# Designing a minibinder against bacterial phenylalanyl-tRNA synthetase subunit alpha

The target was a bacterial sequence annotated as the alpha subunit of phenylalanyl-tRNA synthetase, possibly a single domain of it. The site spanned a leucine-rich face of its N-terminal helix, a short stretch of strand and the loop that followed.

Target sequence: MQETGLEAELYFLNHYKNIKTFSNGHLKDMRLFGDGYDFYIQTNKQAFLVEVKGIRDKQGALRLTQKEYDQAQAYSHDYVLVVVLNLSEKPYLLSIANPLKHLEFKVCERKQKSILEYHLIGQIK

Starting 64-residue minibinder: MSERLAAYKAFARAVVKNLPKLNIGTGLKYQLRAFRAEVRTPQDERDYRAFKEFLKELMEEVQQ

Structure prediction before any mutation:
Amino acid sequence: MQETGLEAELYFLNHYKNIKTFSNGHLKDMRLFGDGYDFYIQTNKQAFLVEVKGIRDKQGALRLTQKEYDQAQAYSHDYVLVVVLNLSEKPYLLSIANPLKHLEFKVCERKQKSILEYHLIGQIK
Amino acid sequence: MSERLAAYKAFARAVVKNLPKLNIGTGLKYQLRAFRAEVRTPQDERDYRAFKEFLKELMEEVQQ
């Protein structure tokens, strides 16, 4: 559960250069800064804000925090959602630039904390 | 500074010293999670926040 996110992030760290857009990129780890994304990748053309999500199986649910949603909205094509699927076996990467353009989310409120989350309608696969 | 906070800071420096550069961020996240699990009092909360700020500074130094 909690380990799924760290496994996905480690997989991404070791394989992100296999994503063509990032192949020449210089990565900074932003995970400790709480700014709505995990990694900053500067290529020769542009900078990307990257959020990494992990799924044990070949499909599953996704959630974005308020900060992640806000950054995805603000940075549009510069914000990239990377999903590491199939973590239970042979993982692989799905890369989605400007994820709010291509994926539909519904807002959900966590009442005990008054915190909004954004849940993918359907499943990523 | 409490003995626990000092110990965590020392261990975080050891992570930076001993892990490959690509793995340092993950190692520091594990330390932050370990500290979080030990938070029980308001003083622990203050120490946790101080540790988090310390880790941010370490990451900035490592990635310069």
């Amino acid at each position: 559960m909690q380990e799924t996110g760290l496994e996905a992030e480690l997989y991404f760290l070791n394989h992100y250069k296999n994503i063509k857009t990032f192949s020449n990129g210089h990565l900074k780890d932003m995970r400790l800064f709480g700014d709505g994304y995990d990694f900053y990748i500067q290529t020769n053309k542009q900078a990307f804000l990257v959020e990494v999500k992990g799924i044990r199986d070949k499909q599953g649910a996704l959630r974005l925090t308020q900060k992640e949603y806000d950054q995805a909205q603000a940075y549009s094509h510069d914000y990239v959602l990377v999903v590491v699927l199939n973590l239970s076996e042979k993982p692989y990467l799905l890369s989605i630039a400007n994820p709010l353009k291509h994926l539909e989310f519904k807002v959900c409120e966590r009442k005990q904390k008054s915190i909004l989350e954004y849940h993918l309608i359907g499943q990523i696969k | 500074m409490s003995e626990r906070l000092a110990a965590y800071k020392a261990f975080a420096r050891a992570v930076v010293k001993n892990l490959p550069k690509l793995n340092i961020g993950t190692g520091l996240k594990y330390q932050l999670r370990a500290f979080r699990a030990e938070v029980r009092t308001p003083q622990d909360e203050r120490d946790y926040r101080a540790f988090k700020e310390f880790l941010k500074e370490l990451m900035e130094e490592v990635q310069q």

All complexes described here were modeled, and every binding outcome was a prediction drawn from them, not a measurement. Each candidate was made from, and compared with, the best design so far, called the reference.

In the starting model, binder helix 2 lay against the target helix at Leu6, Leu10 and Leu13 and reached target Arg31 and Leu32 in the loop. Binder helix 3 covered target Leu32 and Phe33 and met the strand at target Lys28 and Asp29.

## Helix 2 against the target helix and loop

The first candidate combined p.Thr26Trp and p.Leu28Phe. Binder Thr26 had rested on target Leu10 and hydrogen-bonded to target Arg31, while binder Leu28 had touched target Leu32. The pair was predicted to impair binding severely, and the complex could not be modeled reliably. Tryptophan may have been too bulky for the threonine's place, although the effects of the two edits could not be separated.

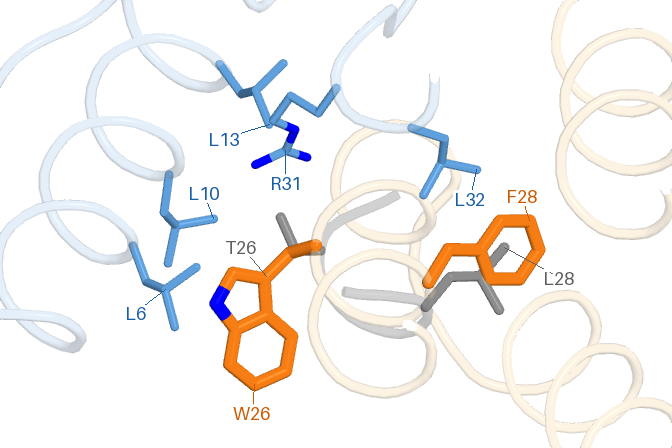
Edits p.Thr26Trp and p.Leu28Phe near target Leu10, Arg31 and Leu32, with old side chains in gray, new ones in orange and target residues in blue. Only one of the repeated predictions is pictured each time, with dashes for its possible hydrogen bonds; the text follows the consensus of the predictions, so the two can differ.

Next, p.Thr26Trp came with p.Gln63Arg. Besides the threonine by target Leu10 and Arg31, this replaced a glutamine that had lain against target Lys28 and Asp29 and hydrogen-bonded to the Asp29 backbone. A large impairment of binding was again predicted. No dependable placement emerged, perhaps because hydrogen bonds on both binder helices were disturbed at once.

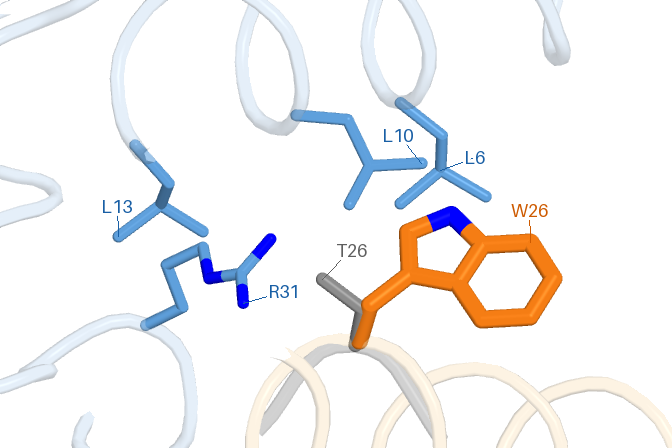
Edit p.Thr26Trp, overlaid on the reference pose, with target Leu6, Leu10, Leu13 and Arg31.

The single edit p.Lys29Glu reversed a charge. Binder Lys29 had contacted target Leu6 and Arg31 and formed a salt bridge with target Glu9, while sitting close to the positive charge of Arg31. The reversal was predicted to impair binding. Glu29 kept only the Leu6 contact, and binder Met59 came off target Phe33. Repulsion from Glu9 and the lost packing against Arg31 were both plausible causes.

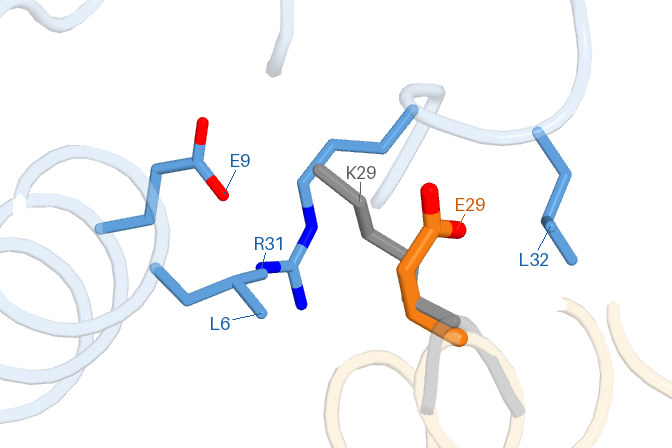
Edit p.Lys29Glu among target Leu6, Glu9, Arg31 and Leu32.

## The target strand and the edges of the loop

With p.Gln63Lys, the binder glutamine that had bonded to the backbone of target Asp29 was changed alone. This was predicted to impair binding greatly, and the model gave no trustworthy pose. Lysine's side chain cannot accept a hydrogen bond as an amide can, and its charge may have been unwelcome beside target Lys28.

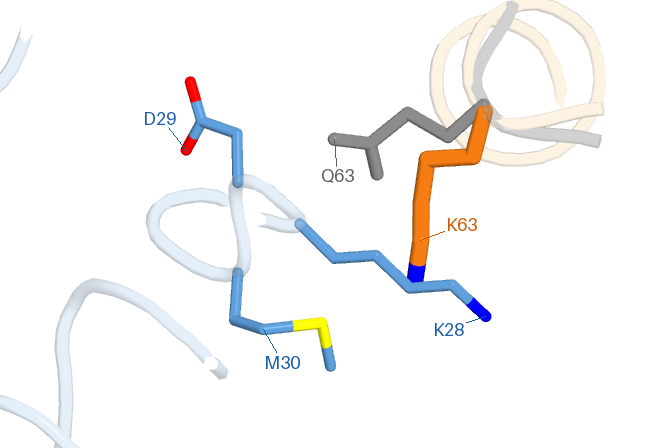
Edit p.Gln63Lys, superimposed on the reference pose, beside target Lys28, Asp29 and Met30.

Another candidate, p.Gln63Ser, put a small polar residue at the same contact with target Lys28 and Asp29. It too was predicted to impair binding sharply, leaving the binder's position uncertain. Serine can form hydrogen bonds, so the likely shortfall was its reach to the strand.

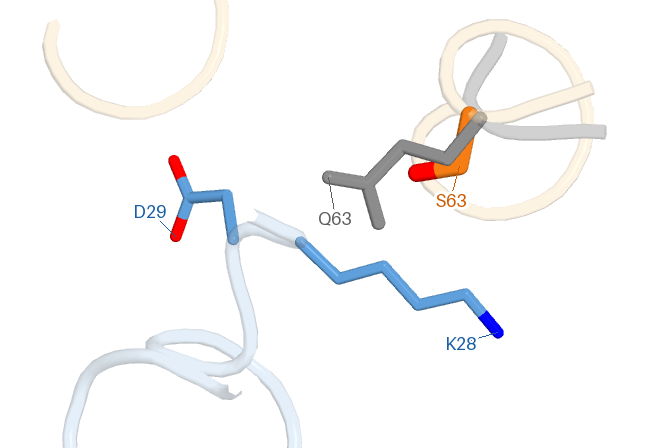
Edit p.Gln63Ser next to target Lys28 and Asp29.

The edits p.Thr26Gln and p.Lys56Glu were tried together. Binder Thr26 had linked target Leu10 and Arg31, and binder Lys56 had stretched across target Leu32 and Phe33. Predicted binding was much impaired, with no reliable contacts to inspect. Glutamine might have overshot the threonine's hydrogen-bond geometry, or glutamate might have covered the hydrophobic loop less well than lysine's long hydrocarbon stem.

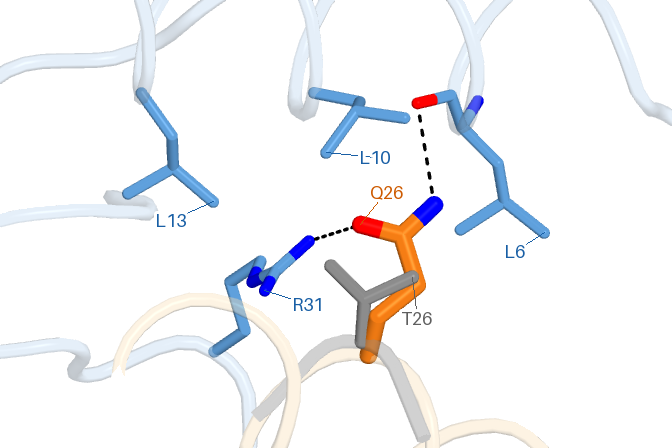
Edit p.Thr26Gln facing target Leu6, Leu10, Leu13 and Arg31.

At the rim, p.Lys52Gln neutralized a binder lysine that had only grazed target Leu32. It was predicted to leave binding essentially unchanged and was not kept. Gln52 made no persistent contact with the target, suggesting that neither the light touch nor the positive charge was needed.

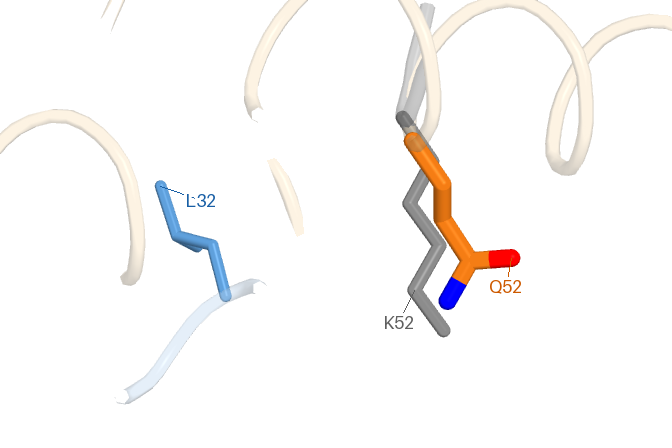
Edit p.Lys52Gln near target Leu32.

The following candidate carried p.Gly25Asn and p.Leu32Tyr. Binder Gly25 had brushed target Asp29 and Arg31, and the binder's own Leu32 had lightly met the target's Leu32. Together the edits were predicted to impair binding heavily, and no clear docking arrangement was found. Both added bulk, so one or both positions may have had little spare room.

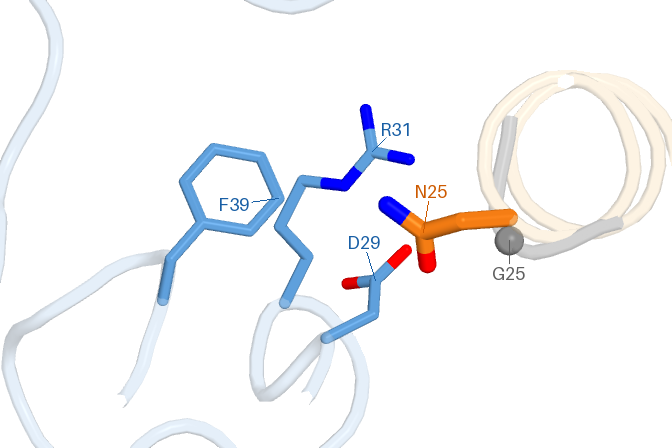
Edit p.Gly25Asn, laid onto the reference pose, with target Asp29, Arg31 and Phe39.

## Contacts spread over helices 2 and 3

In p.Leu22Thr with p.Gln63Met, the binder exchanged a leucine that had sat on target Leu13 and the glutamine bonded to target Asp29. The prediction was a large impairment of binding. Thr22 had no lasting contact, while Met63 touched target Lys28 and Phe33 without the backbone hydrogen bond. Binder Lys29 also lost target Leu6, and binder Met59 lost target Asp29. The new hydrophobic contact apparently did not offset these losses.

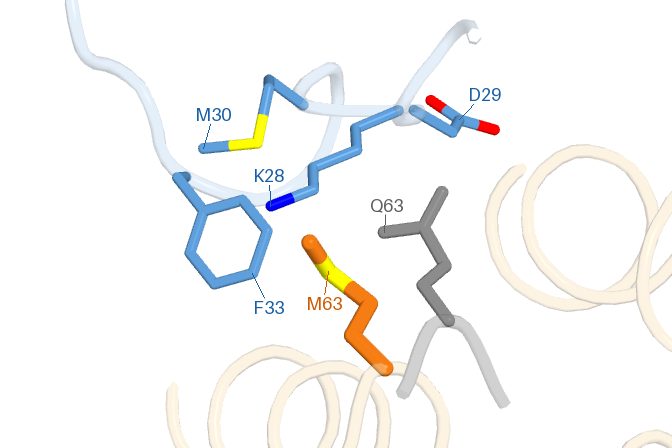
Edit p.Gln63Met with target Lys28, Asp29, Met30 and Phe33.

Then came p.Thr26Val and p.Tyr30Trp, replacing the threonine beside target Leu10 and Arg31 and a tyrosine that had leaned on target Leu6. This combination was predicted to impair binding strongly and yielded no credible pose. Valine resembles threonine in shape but lacks its hydroxyl, which hinted at a role for that group, though the larger ring at position 30 could equally have been responsible.

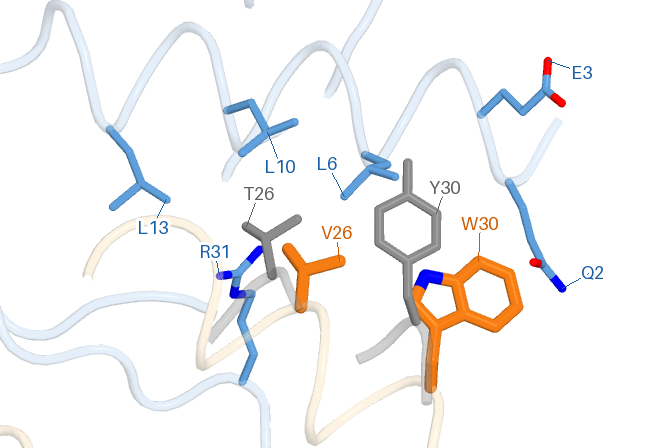
Edits p.Thr26Val and p.Tyr30Trp along target Gln2, Glu3, Leu6, Leu10, Leu13 and Arg31.

A further candidate joined p.Gly25Pro to p.Met59Phe. The glycine had skimmed target Asp29 and Arg31, and the methionine had nestled among target Asp29, Leu32 and Phe33. Binding was predicted to be badly impaired, and the interface remained unresolved. Proline could have distorted helix 2, or a rigid ring could have fitted poorly where flexible methionine had been.

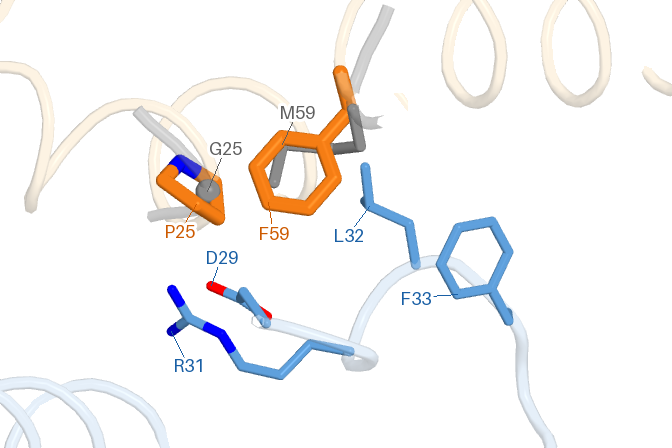
Edits p.Met59Phe and p.Gly25Pro around target Asp29, Arg31, Leu32 and Phe33.

On helix 3, p.Lys56Phe and p.Gln63Gly altered the residue covering target Leu32 and Phe33 and the one holding the target strand. They were predicted to impair binding by a wide margin, with no convincing pose. Glycine left no side chain to reach the strand, which could have sufficed given the serine result, so little was learned about Phe56.

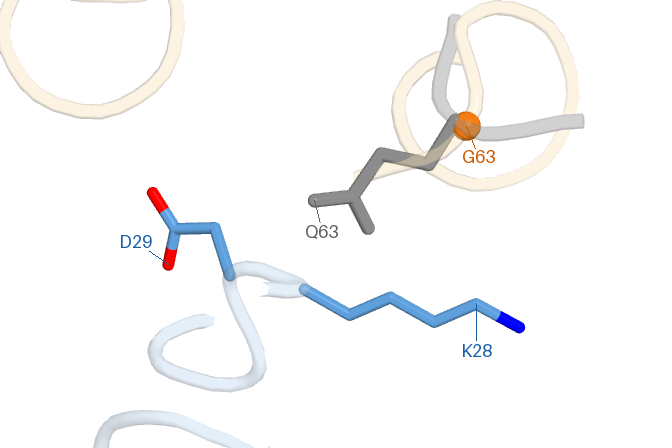
Edit p.Gln63Gly, placed on the reference pose, opposite target Lys28 and Asp29.

The pair p.Tyr30Phe and p.Gln63Glu changed the tyrosine on target Leu6 and the glutamine on target Lys28 and Asp29. It was predicted to impair binding, though less drastically than the earlier candidates edited at position 63. Phe30 still met Leu6, and Glu63 retained Lys28 and the backbone hydrogen bond but no longer packed against Asp29. Keeping that bond may have limited the damage, with the remaining cost coming from a negative charge near Asp29 or the missing tyrosine hydroxyl.

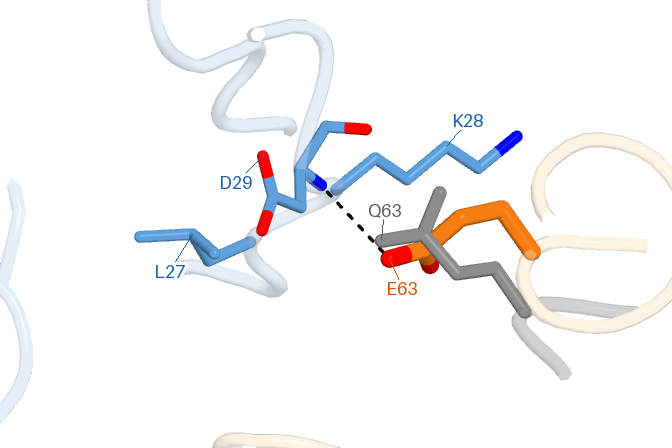
Edit p.Gln63Glu alongside target Leu27, Lys28 and Asp29.

By itself, p.Lys29Ser shortened the binder residue that had spanned target Leu6, Glu9 and Arg31. The edit was predicted to impair binding severely, and the binder could not be placed with confidence. Serine was probably too small to supply the packing that even glutamate had partly preserved.

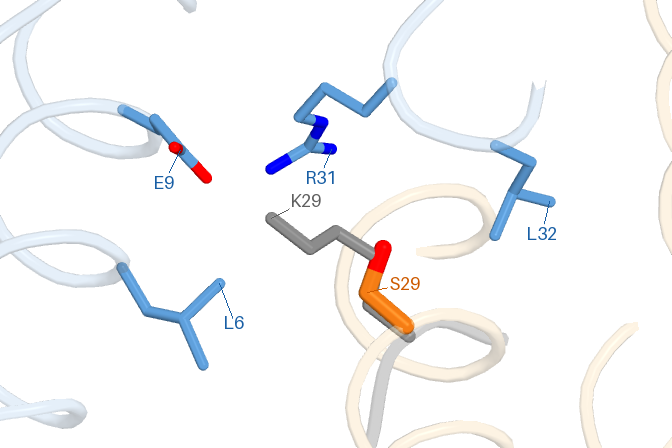
Edit p.Lys29Ser amid target Leu6, Glu9, Arg31 and Leu32.

## Helix 3 over target Leu32 and Phe33

Charges entered through p.Met59Lys and p.Gln63Asp, where methionine had contacted target Asp29, Leu32 and Phe33 and glutamine had bonded to the strand. A major impairment of binding was predicted, without an interpretable pose. Lysine may have brought charge into a hydrophobic patch, while aspartate may have been too short for the backbone bond.

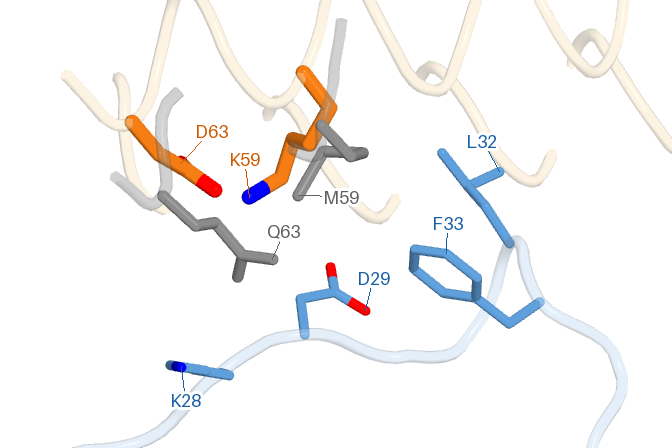
Edits p.Met59Lys and p.Gln63Asp by target Lys28, Asp29, Leu32 and Phe33.

The edit p.Glu60Ser trimmed a binder glutamate that had rested against target Phe33. Predicted binding stayed about the same, and the reference was retained. Ser60 only brushed the ring, and binder Met59 also lost its contact with it, so this part of the packing seemed to tolerate some loosening.

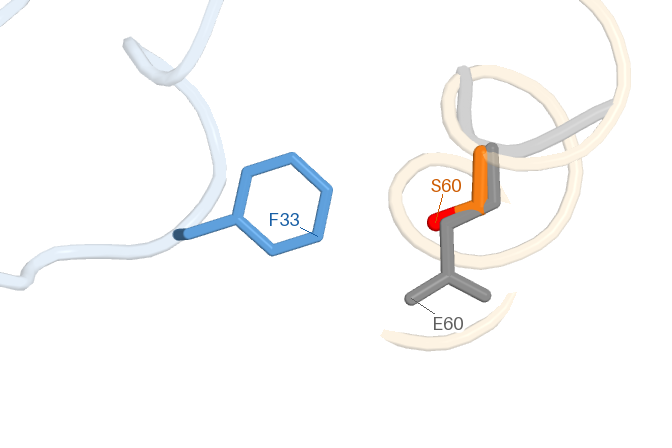
Edit p.Glu60Ser beside target Phe33.

With p.Lys52Glu, the binder lysine at the fringe of target Leu32 became acidic. This was predicted to impair binding greatly. Glu52 made no stable contact, the binder shifted, and its Lys56 and Met59 lost target Leu32 and Asp29, respectively. Since neutral glutamine had been tolerated, the added negative charge was the likelier cause, although no direct contact explained it.

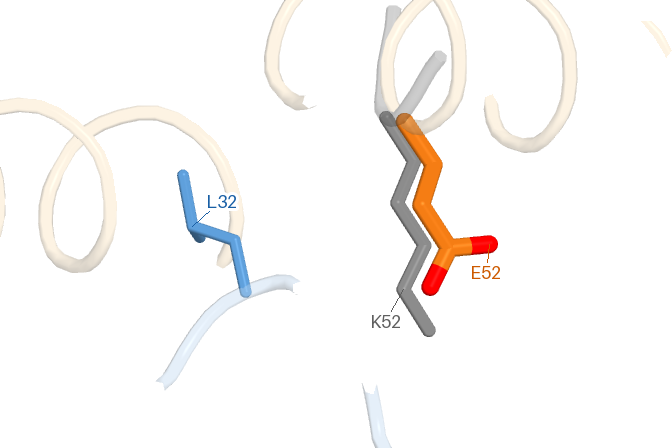
Edit p.Lys52Glu near target Leu32.

## Helix 2 around target Arg31 and Leu32

One candidate combined p.Asn23Leu with p.Leu28Phe. Binder Asn23 had made marginal contact with target Leu10, and binder Leu28 had lain against target Leu32. The pair was predicted to improve binding and became the reference. Leu23 still only grazed Leu10 and Phe28 stayed on Leu32, while binder Met59 lost target Asp29 and Leu32, so the contacts did not explain the gain. Leucine's helix preference or phenylalanine's broader surface might have helped, but neither edit was tested alone. The result did point to Trp26 as the likelier problem in the first candidate.

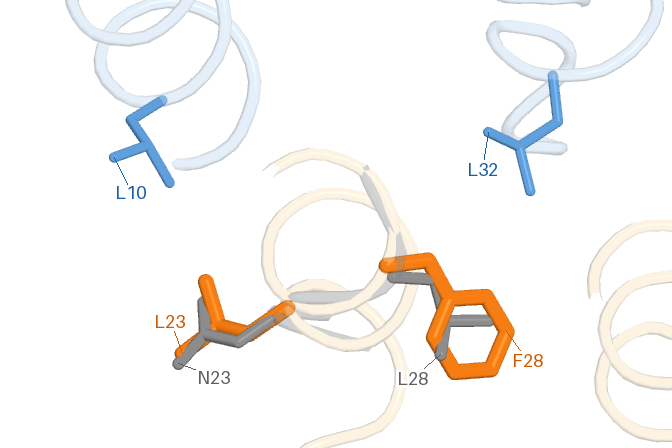
Edits p.Leu28Phe and p.Asn23Leu with target Leu10 and Leu32.

On that background, p.Lys29Ile replaced the lysine that had touched target Leu6, paired with target Glu9 and lain against the like-charged target Arg31. It was predicted to improve binding further and was carried forward. Ile29 packed against Arg31 alone. Removing the repulsion while keeping a substantial nonpolar side chain against the arginine probably outweighed the lost salt bridge. Glutamate had lost this packing and serine had offered little surface, though both had been tried on the starting design.

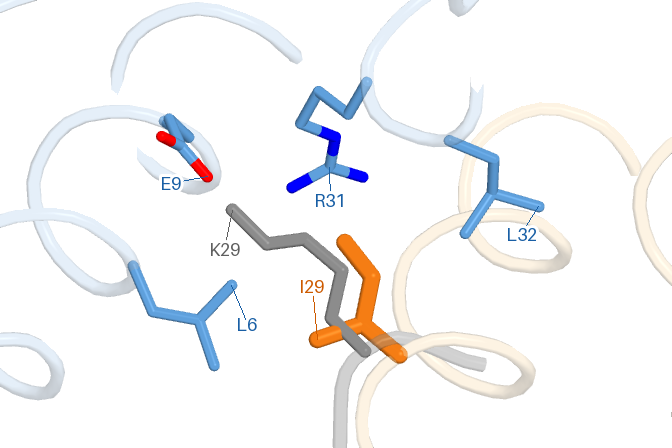
Edit p.Lys29Ile among target Leu6, Glu9, Arg31 and Leu32.

## The interface as a whole

The best design carried p.Asn23Leu, p.Leu28Phe and p.Lys29Ile, which together were predicted to improve binding greatly over the start. Its interface was modeled with confidence and included a salt bridge from binder Arg33 to target Glu3.

Final sequence: MSERLAAYKAFARAVVKNLPKLLIGTGFIYQLRAFRAEVRTPQDERDYRAFKEFLKELMEEVQQ

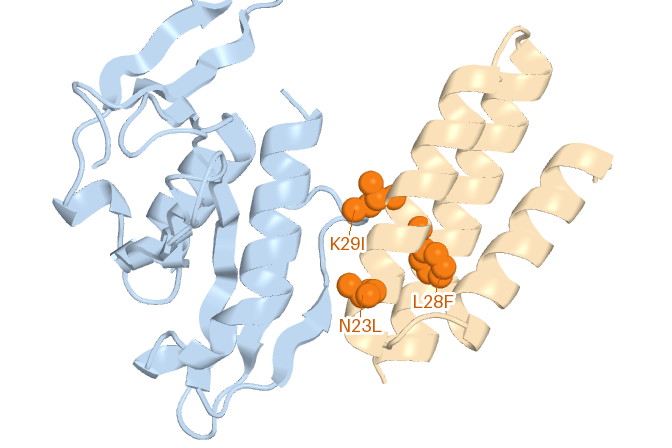
The whole final complex, with the target in pale blue, the binder in pale orange and side chains that differ from the start as orange spheres.

On binder helix 2, the predictions favored hydrophobic packing around a small polar residue. Thr26 met target Leu10 and hydrogen-bonded to target Arg31, nonpolar Ile29 lay against that arginine, and Tyr30 and Arg33 covered target Leu6. Phe28 on target Leu32 was favored in combination with binder Leu23. On helix 3, they favored long side chains over the target loop, as with Lys56 and Met59, and a neutral Gln63 able to reach the backbone of target Asp29. Position 60 tolerated serine, and position 52 tolerated glutamine.

The clearest things to avoid, by these predictions, were serine or lysine at binder position 63, serine or glutamate at 29, and glutamate at 52. Replacing binder Gly25, Thr26 or Met59 also looked unfavorable, but that evidence came only from paired edits.